User: How can a small helical protein grip a site where greasy side chains lie among exposed backbone groups and charged residues? My target is propanediol dehydratase from Lactobacillaceae, and the binder has 85 residues.

Target sequence: MNNDDSQRPSIVVGLENGITIPDSVKPLFYGIEEEQIPVSVRKININDTVERAYQSALASRLSVGIAFEGDHFIVHYKNLKENQPLFDMTINDKKQLRILGANAARLVKGIPFKEMANR

Starting binder: QSKEFAERAAAIYLDLFKDAVKTGKDQQKIEGFYELIAEAVEKGDTNMINAIRKALKKDPEMREVAKEHFKDKPEELRAVFDGNQ

The two are predicted to dock like this:
């Protein structure tokens, strides 16, 4: 019903053509939304996950891009080098994935990250 | 990796600080940069403290701007901006 979502500043999650968001990835979105930052899903048909995250960051008016493949998640930022994303993690835990989403939103806000396990 | 993460995060937060100073908007990002420093010092997060100093060393103009913005903060935290390595 809201037809102007593509113009709203948002974090961008980039998907290859034909890919949908699996249930296992939904906690990422919950974490972003809990921090009250908009997130959009966009078709960015790039096979390489790091490159897709980088291009998602460039497409994002909030300068933050996310891409994933299976349980591998990349959070990127427009002013980093393409091959040096901020987060490049294997996450199969719902709580940690929710924290990763929250941290992507906190990057937008410029506030400190929540602590993540394994780092 | 924790060192690399800290370096990338510090660079981003300094970038956000610079944009907020230049535009005069998003005061939260100025305070967020200070909060990153304060948290790192409180926790003894040596990787983050070093990353912040490295980022500031690369941008002496912003280091001086940050020193001015945070001149009324505790001395322990202001020492991050003084250029001592």
């Amino acid at each position: 019903m809201n037809n102007d979502d593509s113009q709203r500043p948002s974090i961008v999650v980039g998907l290859e053509n034909g890919i949908t968001i699996p249930d296992s990835v939904k906690p990422l979105f919950y974490g972003i939304e809990e921090e009250q930052i908009p997130v959009s899903v966009r078709k960015i048909n790039i096979n390489d996950t790091v490159e897709r995250a980088y291009q998602s960051a460039l497409a994002s008016r909030l300068s933050v891009g996310i891409a994933f493949e299976g349980d591998h998640f990349i959070v990127h930022y427009k002013n980093l080098k393409e091959n040096q994303p901020l987060f490049d993690m294997t996450i199969n835990d719902k709580k940690q994935l929710r924290i990763l989403g929250a941290n992507a939103a906190r990057l937008v806000k410029g506030i400190p990250f929540k602590e993540m396990a394994n780092r | 990796q924790s060192k690399e993460f800290a370096e990338r995060a510090a660079a981003i937060y300094l970038d956000l600080f610079k944009d907020a100073v230049k535009t005069g908007k998003d005061q939260q990002k100025i305070e967020g940069f200070y909060e990153l420093i304060a948290e790192a010092v409180e926790k003894g997060d040596t990787n983050m403290i070093n990353a912040i100093r490295k980022a500031l060393k690369k941008d002496p103009e912003m280091r001086e701007v940050a020193k001015e913005h945070f001149k009324d903060k505790p001395e322990e935290l202001r020492a991050v901006f003084d250029g001592n390595q």

Expert: It has to cover the nonpolar surface while giving partners to the polar groups it takes away from water. In the starting design, the binder's first helix lies across target residues including Tyr77, Leu80, Leu86 and Phe113, while its second helix meets the target loop at Ile111 and Pro112. All structures and outcomes here are computed predictions, not laboratory measurements. Each variant is made from the best design so far and compared with it.

User: Binder Gln28, in the second helix, rests against target Ile111. What does Gln28Tyr do?

Expert: It ranks far lower and is dropped. The variant cannot be placed reliably on the target, so its contacts are unknown. A rigid aromatic ring may fit poorly where the slimmer, flexible glutamine sits.

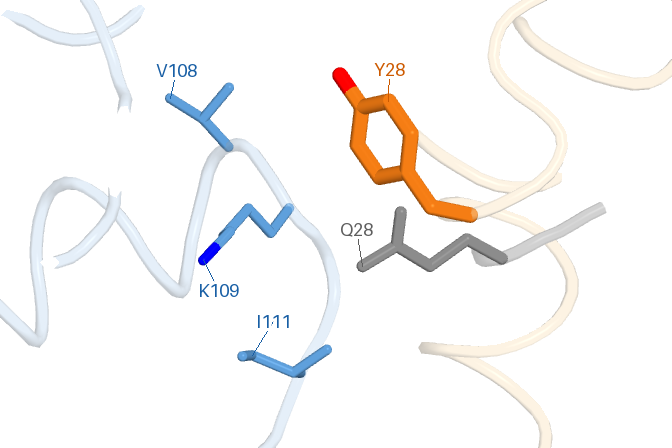
Gln28Tyr beside target Val108, Lys109 and Ile111, with the old side chain gray, the new one orange and target residues blue. These views use one predicted model apiece and draw its polar contacts as dashes; the text counts only contacts that most of the models share.

User: In the first helix, binder Leu16 only grazes target Tyr77, Leu107 and Gly110. What about Leu16Lys?

Expert: This is predicted to improve binding, and it is carried forward. Lysine lies against Tyr77 and hydrogen-bonds to the target backbone at Leu107 and Val108, although binder Asp15 loses its hydrogen bond to Tyr77. Lysine probably suits the spot because its carbon chain can cover the ring while its amino group reaches carbonyls at the end of a target helix.

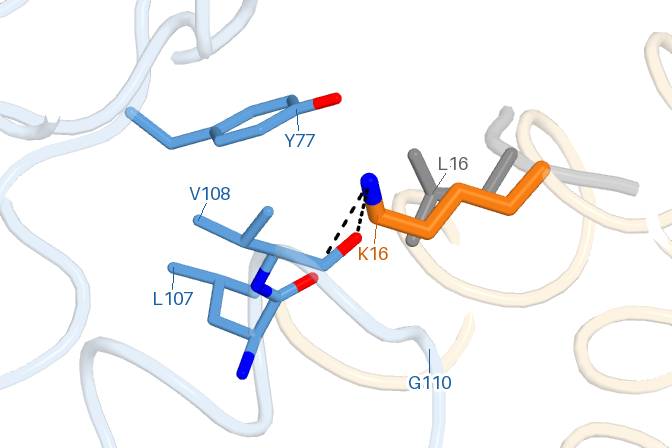
Leu16Lys with target Tyr77, Leu107, Val108 and Gly110.

User: Binder Arg8, in the first helix, contacts target Leu80 and Gln84 and hydrogen-bonds to the backbone of Pro85. Binder Gly32, in the second, skims the target loop from Gly110 to Pro112. How does Arg8Pro/Gly32Ile fare?

Expert: The pair is predicted to be severely damaging, and neither mutation is kept. No dependable bound structure emerges. Proline could disrupt the first helix and isoleucine could crowd the loop, but their effects cannot be separated here.

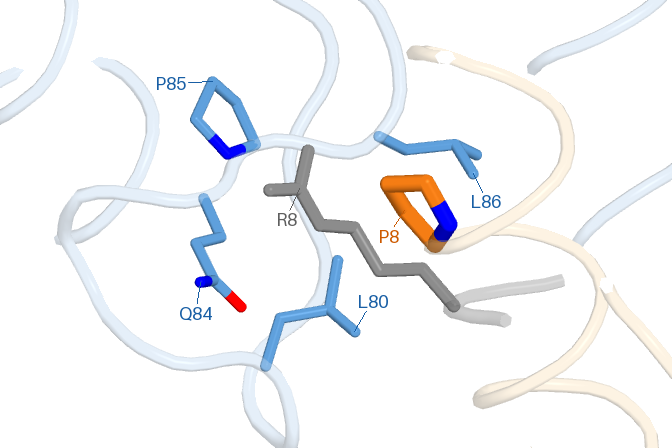
Arg8Pro with target Leu80, Gln84, Pro85 and Leu86.

User: And Arg8Glu alone, replacing that same arginine beside target Leu80, Gln84 and Pro85?

Expert: Predicted binding is much weaker, so arginine stays. The binder's placement is again uncertain. Glutamate is shorter and cannot donate a hydrogen bond to a backbone carbonyl, which may explain why even a residue comfortable in helices is a poor substitute.

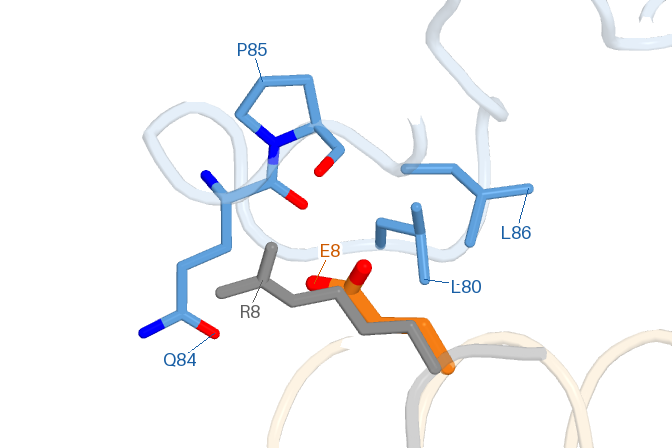
Arg8Glu with target Leu80, Gln84, Pro85 and Leu86.

User: Binder Leu36, in the second helix, brushes target Pro112, while Asn50, in the third, has no consistent contact. What happens with Leu36Met/Asn50Glu?

Expert: It ranks higher and becomes the best design so far. Methionine still only brushes Pro112 and glutamate stays off the target, so the contacts do not explain the gain. Glutamate generally favors helices more than asparagine does, but neither mutation can be credited alone.

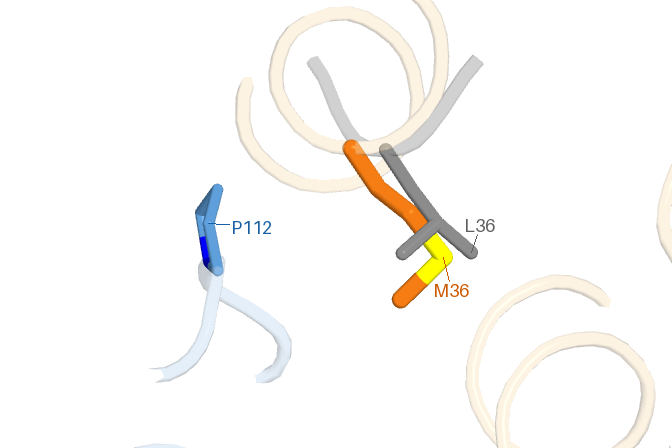
Leu36Met near target Pro112.

User: Binder Ile12, in the first helix, nestles among target Tyr77, Leu80 and Leu107. What is predicted for Ile12Thr?

Expert: It is predicted to impair binding sharply, and isoleucine is retained. There is no trustworthy complex to inspect. Threonine keeps the branched shape but is smaller and carries a hydroxyl, so it probably fills this greasy patch less well and is harder to strip of water.

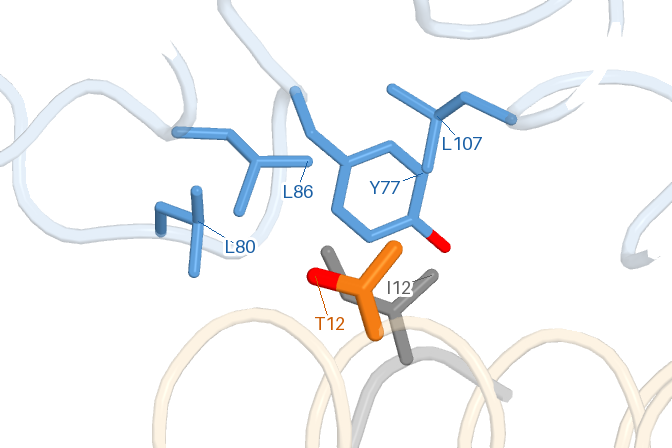
Ile12Thr with target Tyr77, Leu80, Leu86 and Leu107.

User: In the second helix, binder Lys29 lies along target Lys109, and Gly32 makes only glancing contact with the adjoining loop. What about Lys29Asn/Gly32Gln?

Expert: This variant ranks lower and is set aside. Asparagine hardly reaches Lys109, while glutamine hydrogen-bonds to that residue's backbone and contacts target Gly110 and Ile111. Binder Glu39 also picks up target Pro112. However, binder Tyr13 loses its hydrogen bonds to the target backbone at Arg106 and Ile111, along with its packing against Ile111. The new contacts may come at the expense of more useful ones.

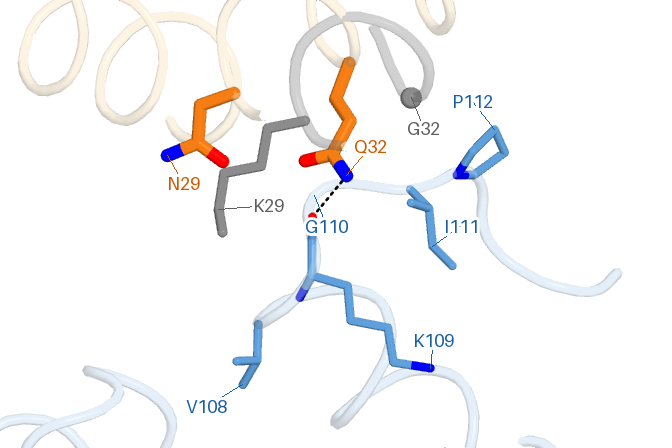
Lys29Asn/Gly32Gln along the target stretch from Val108 to Pro112.

User: Besides making those backbone bonds from the first helix, binder Tyr13 covers target Gly110, Ile111 and Phe113. What does Tyr13Leu/Lys29Met do, changing it together with the lysine beside target Lys109?

Expert: It is predicted to diminish binding and is not kept. Methionine maintains contact with Lys109, but leucine reaches only Gly110. Binder Lys16 loses its bond to target Leu107 and binder Gln28 leaves Ile111, though binder Glu39 gains target Pro112. Losing tyrosine's ring and hydroxyl is the likelier cause, but the pair does not isolate it.

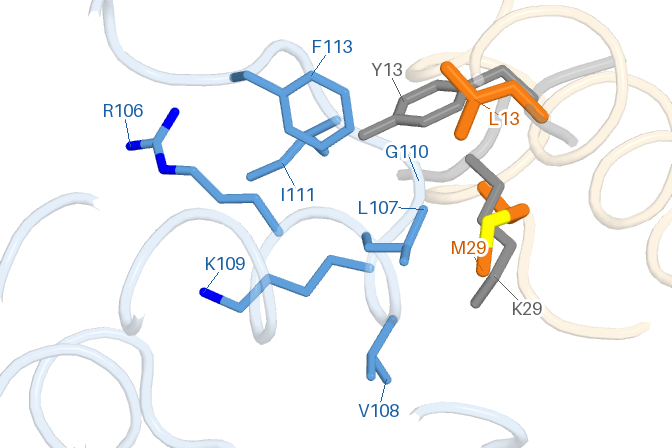
Tyr13Leu/Lys29Met with target Arg106 through Ile111, and Phe113.

User: Binder Glu35 sits against target Pro112, which the neighboring Met36 touches lightly. How does Glu35Asp/Met36Ser compare?

Expert: Predicted binding is weaker, so Glu35 and Met36 remain. The shorter residues meet Pro112 much as before. Binder Ile12, Asp15 and Lys16 gain contacts with target Leu86, Tyr77 and Gly110 respectively, but binder Tyr13 loses its backbone hydrogen bonds. Aspartate and serine both favor helices less, and might alter how the binder settles against the loop.

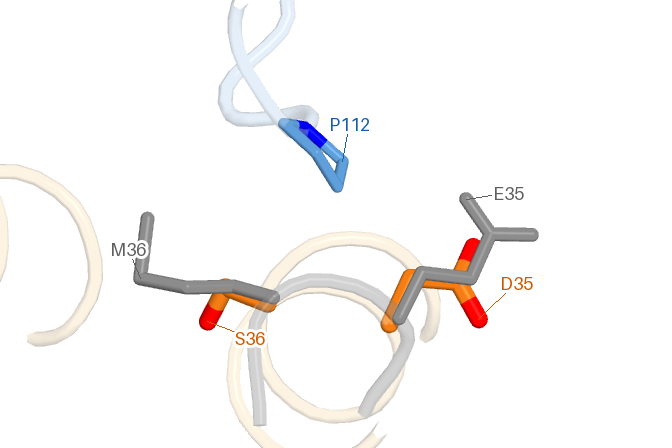
Glu35Asp/Met36Ser beside target Pro112.

User: Binder Leu14 is in the first helix and has no regular contact with the target. What about Leu14Phe?

Expert: It is predicted to boost binding greatly, and joins the best design so far. Phenylalanine makes no lasting target contact either, so direct interactions offer no explanation. The larger ring might improve packing within the binder and steady the helix that presents Ile12, Tyr13 and Lys16.

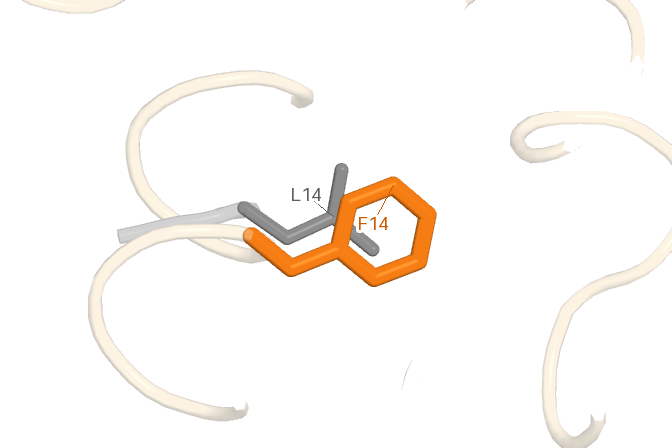
Leu14Phe, with no target residue close enough to be drawn.

User: Binder Arg8 still contacts target Leu80 and Gln84 and bonds to the Pro85 backbone. What does Arg8Trp do?

Expert: That variant ranks far lower and is discarded. Its position on the target is unresolved. Tryptophan offers plenty of nonpolar surface, but its stiff ring probably cannot reproduce arginine's flexible reach to the backbone.

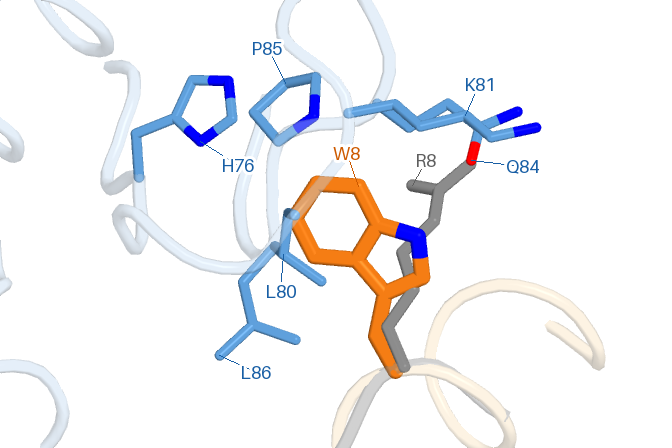
Arg8Trp laid onto the earlier design's pose, with target His76, Leu80, Lys81, Gln84, Pro85 and Leu86.

User: Next to it, binder Glu7 has no persistent partner on the target. What follows from reversing its charge with Glu7Lys?

Expert: The mutation is predicted to be tolerated, ranking about the same, and the design keeps Glu7. Lysine also finds no partner, suggesting that this position's charge matters little to the interface.

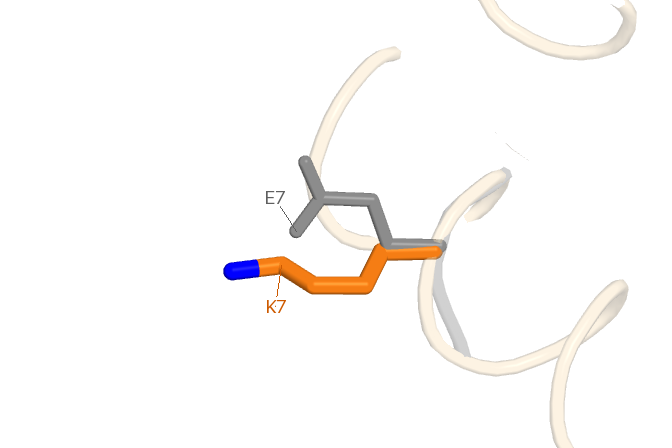
Glu7Lys, with no target residue near enough to show.

User: Binder Gln28 continues to rest on target Ile111. How does Gln28Tyr fare in the present design?

Expert: Once more it is predicted to be very damaging, and glutamine stays. This time the complex can be interpreted, and tyrosine lies against target Lys109 instead of Ile111. With the same outcome in both backgrounds, a poor fit for the ring beside Ile111 seems likely.

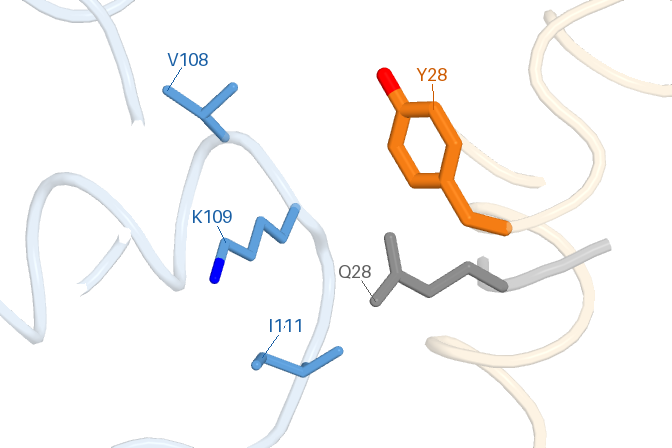
Gln28Tyr with target Val108, Lys109 and Ile111.

User: Binder Lys16 now lies against target Tyr77 and bonds to the backbone of Leu107. What happens on restoring the original residue with Lys16Leu?

Expert: Predicted binding is far weaker, so lysine is retained. Leucine only grazes target Tyr77, Leu107 and Gly110, and binder Tyr13 loses its bond to target Arg106 and its contact with Leu107. This agrees with the forward mutation and suggests that lysine also helps seat the nearby tyrosine.

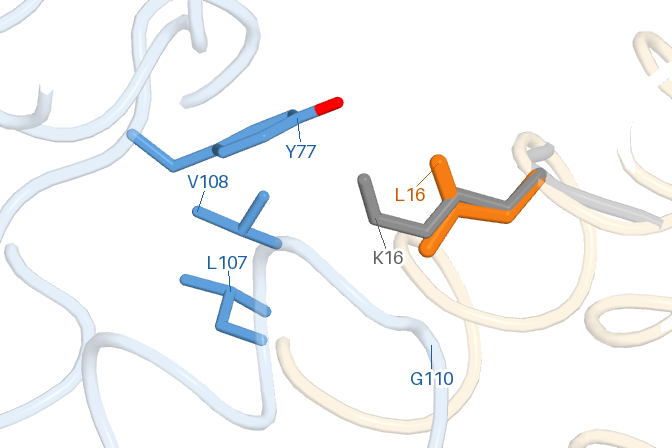
Lys16Leu with target Tyr77, Leu107, Val108 and Gly110.

User: Binder Gln1, at the loose end of the chain, just reaches target Asn118. What about Gln1His/Arg8Ser, which also replaces the arginine contacting target Leu80, Gln84 and Pro85?

Expert: It ranks much lower and is not adopted. Histidine hydrogen-bonds to target Arg119, but serine keeps only the Leu80 contact. Binder Tyr13 also loses its packing against target Leu107, as does binder Lys16 against Tyr77. Given the other variants at position 8, removing arginine is the more plausible cause, though histidine may contribute.

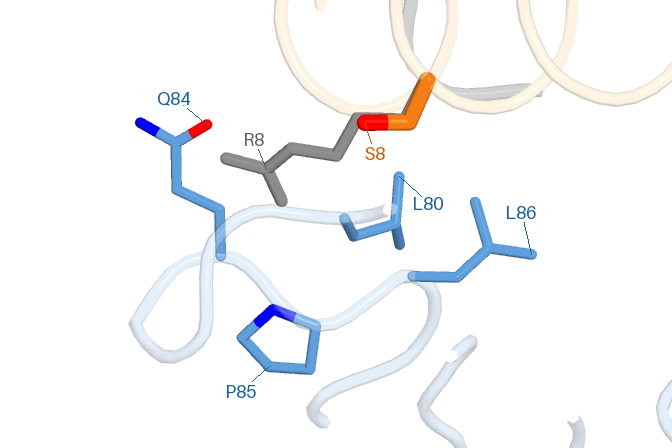
Arg8Ser with target Leu80, Gln84, Pro85 and Leu86.

User: Arg8Thr/Ala9Ser replaces that arginine along with binder Ala9, which lightly touches target Leu86 and Phe113. What is the result?

Expert: The pair is predicted to impair binding, and both mutations are left behind. Threonine contacts target Leu80 and Leu86 but lacks the Gln84 contact and the Pro85 bond, while serine sits much as alanine does. Threonine's nonpolar contacts may partly compensate for arginine, though the mutations are not tested separately.

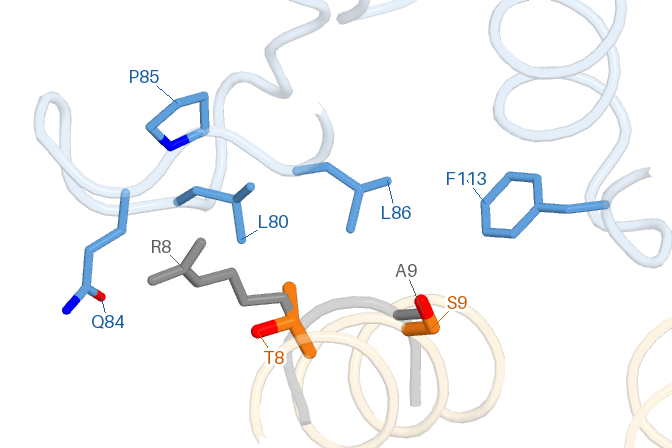
Arg8Thr/Ala9Ser with target Leu80, Gln84, Pro85, Leu86 and Phe113.

User: Binder Lys29 lies alongside target Lys109, which has the same charge. What does Lys29Asp do?

Expert: It is predicted to diminish binding markedly, so Lys29 stays. Aspartate makes only faint contact with target Lys109 and Gly110, and binder Gln28 loses target Ile111. Reach probably matters more here than opposite charge, since the long lysine and methionine both lie along Lys109, whereas the short asparagine and aspartate scarcely meet it.

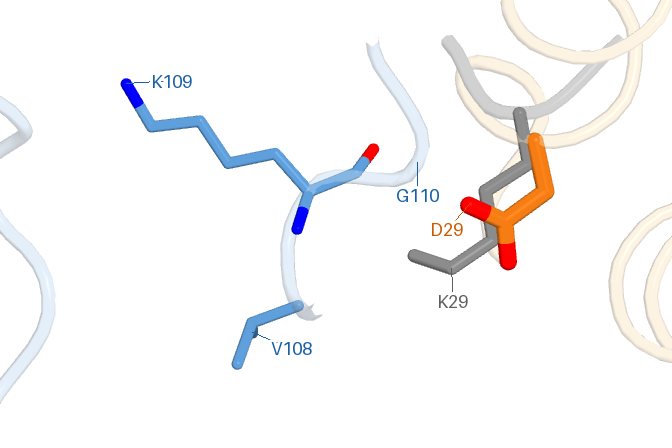
Lys29Asp with target Val108, Lys109 and Gly110.

User: Which design is best overall?

Expert: The one carrying Leu14Phe/Leu16Lys/Leu36Met/Asn50Glu. It ranks far higher than the start, and its interface is predicted with confidence.

Final binder: QSKEFAERAAAIYFDKFKDAVKTGKDQQKIEGFYEMIAEAVEKGDTNMIEAIRKALKKDPEMREVAKEHFKDKPEELRAVFDGNQ

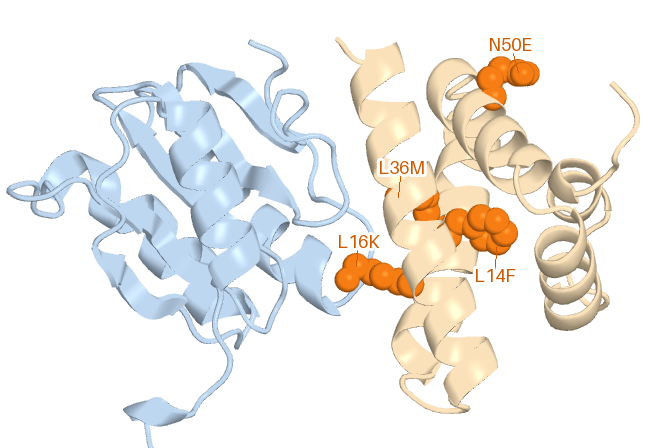
The whole final complex, with the target pale blue, the binder pale orange and side chains that differ from the start as orange spheres.

User: What does this target want from a binder?

Expert: The predictions favor a first helix that combines nonpolar packing with hydrogen bonds to the target's backbone. Binder Phe5, which is never varied, covers target Leu86, Phe87 and Phe113, while hydrophobic Ile12 fills the patch at target Tyr77, Leu80 and Leu107. Around them, long hydrogen-bond donors do both jobs: binder Arg8 reaches target Pro85, Tyr13 reaches Arg106 and Ile111, and Lys16 reaches Leu107.

On the binder's second helix, they favor slender Gln28 against target Ile111 and a long side chain at position 29 beside target Lys109. Binder Glu35 rests on target Pro112, and binder Lys43 forms a salt bridge with target Glu115, though its contribution is untested. Away from the interface, phenylalanine is preferred to leucine at position 14.

The predictions argue against replacing Arg8, and against threonine at 12, leucine at 16, tyrosine at 28 or aspartate at 29. They also disfavor changes that cost Tyr13 its backbone hydrogen bonds, even when new contacts appear elsewhere.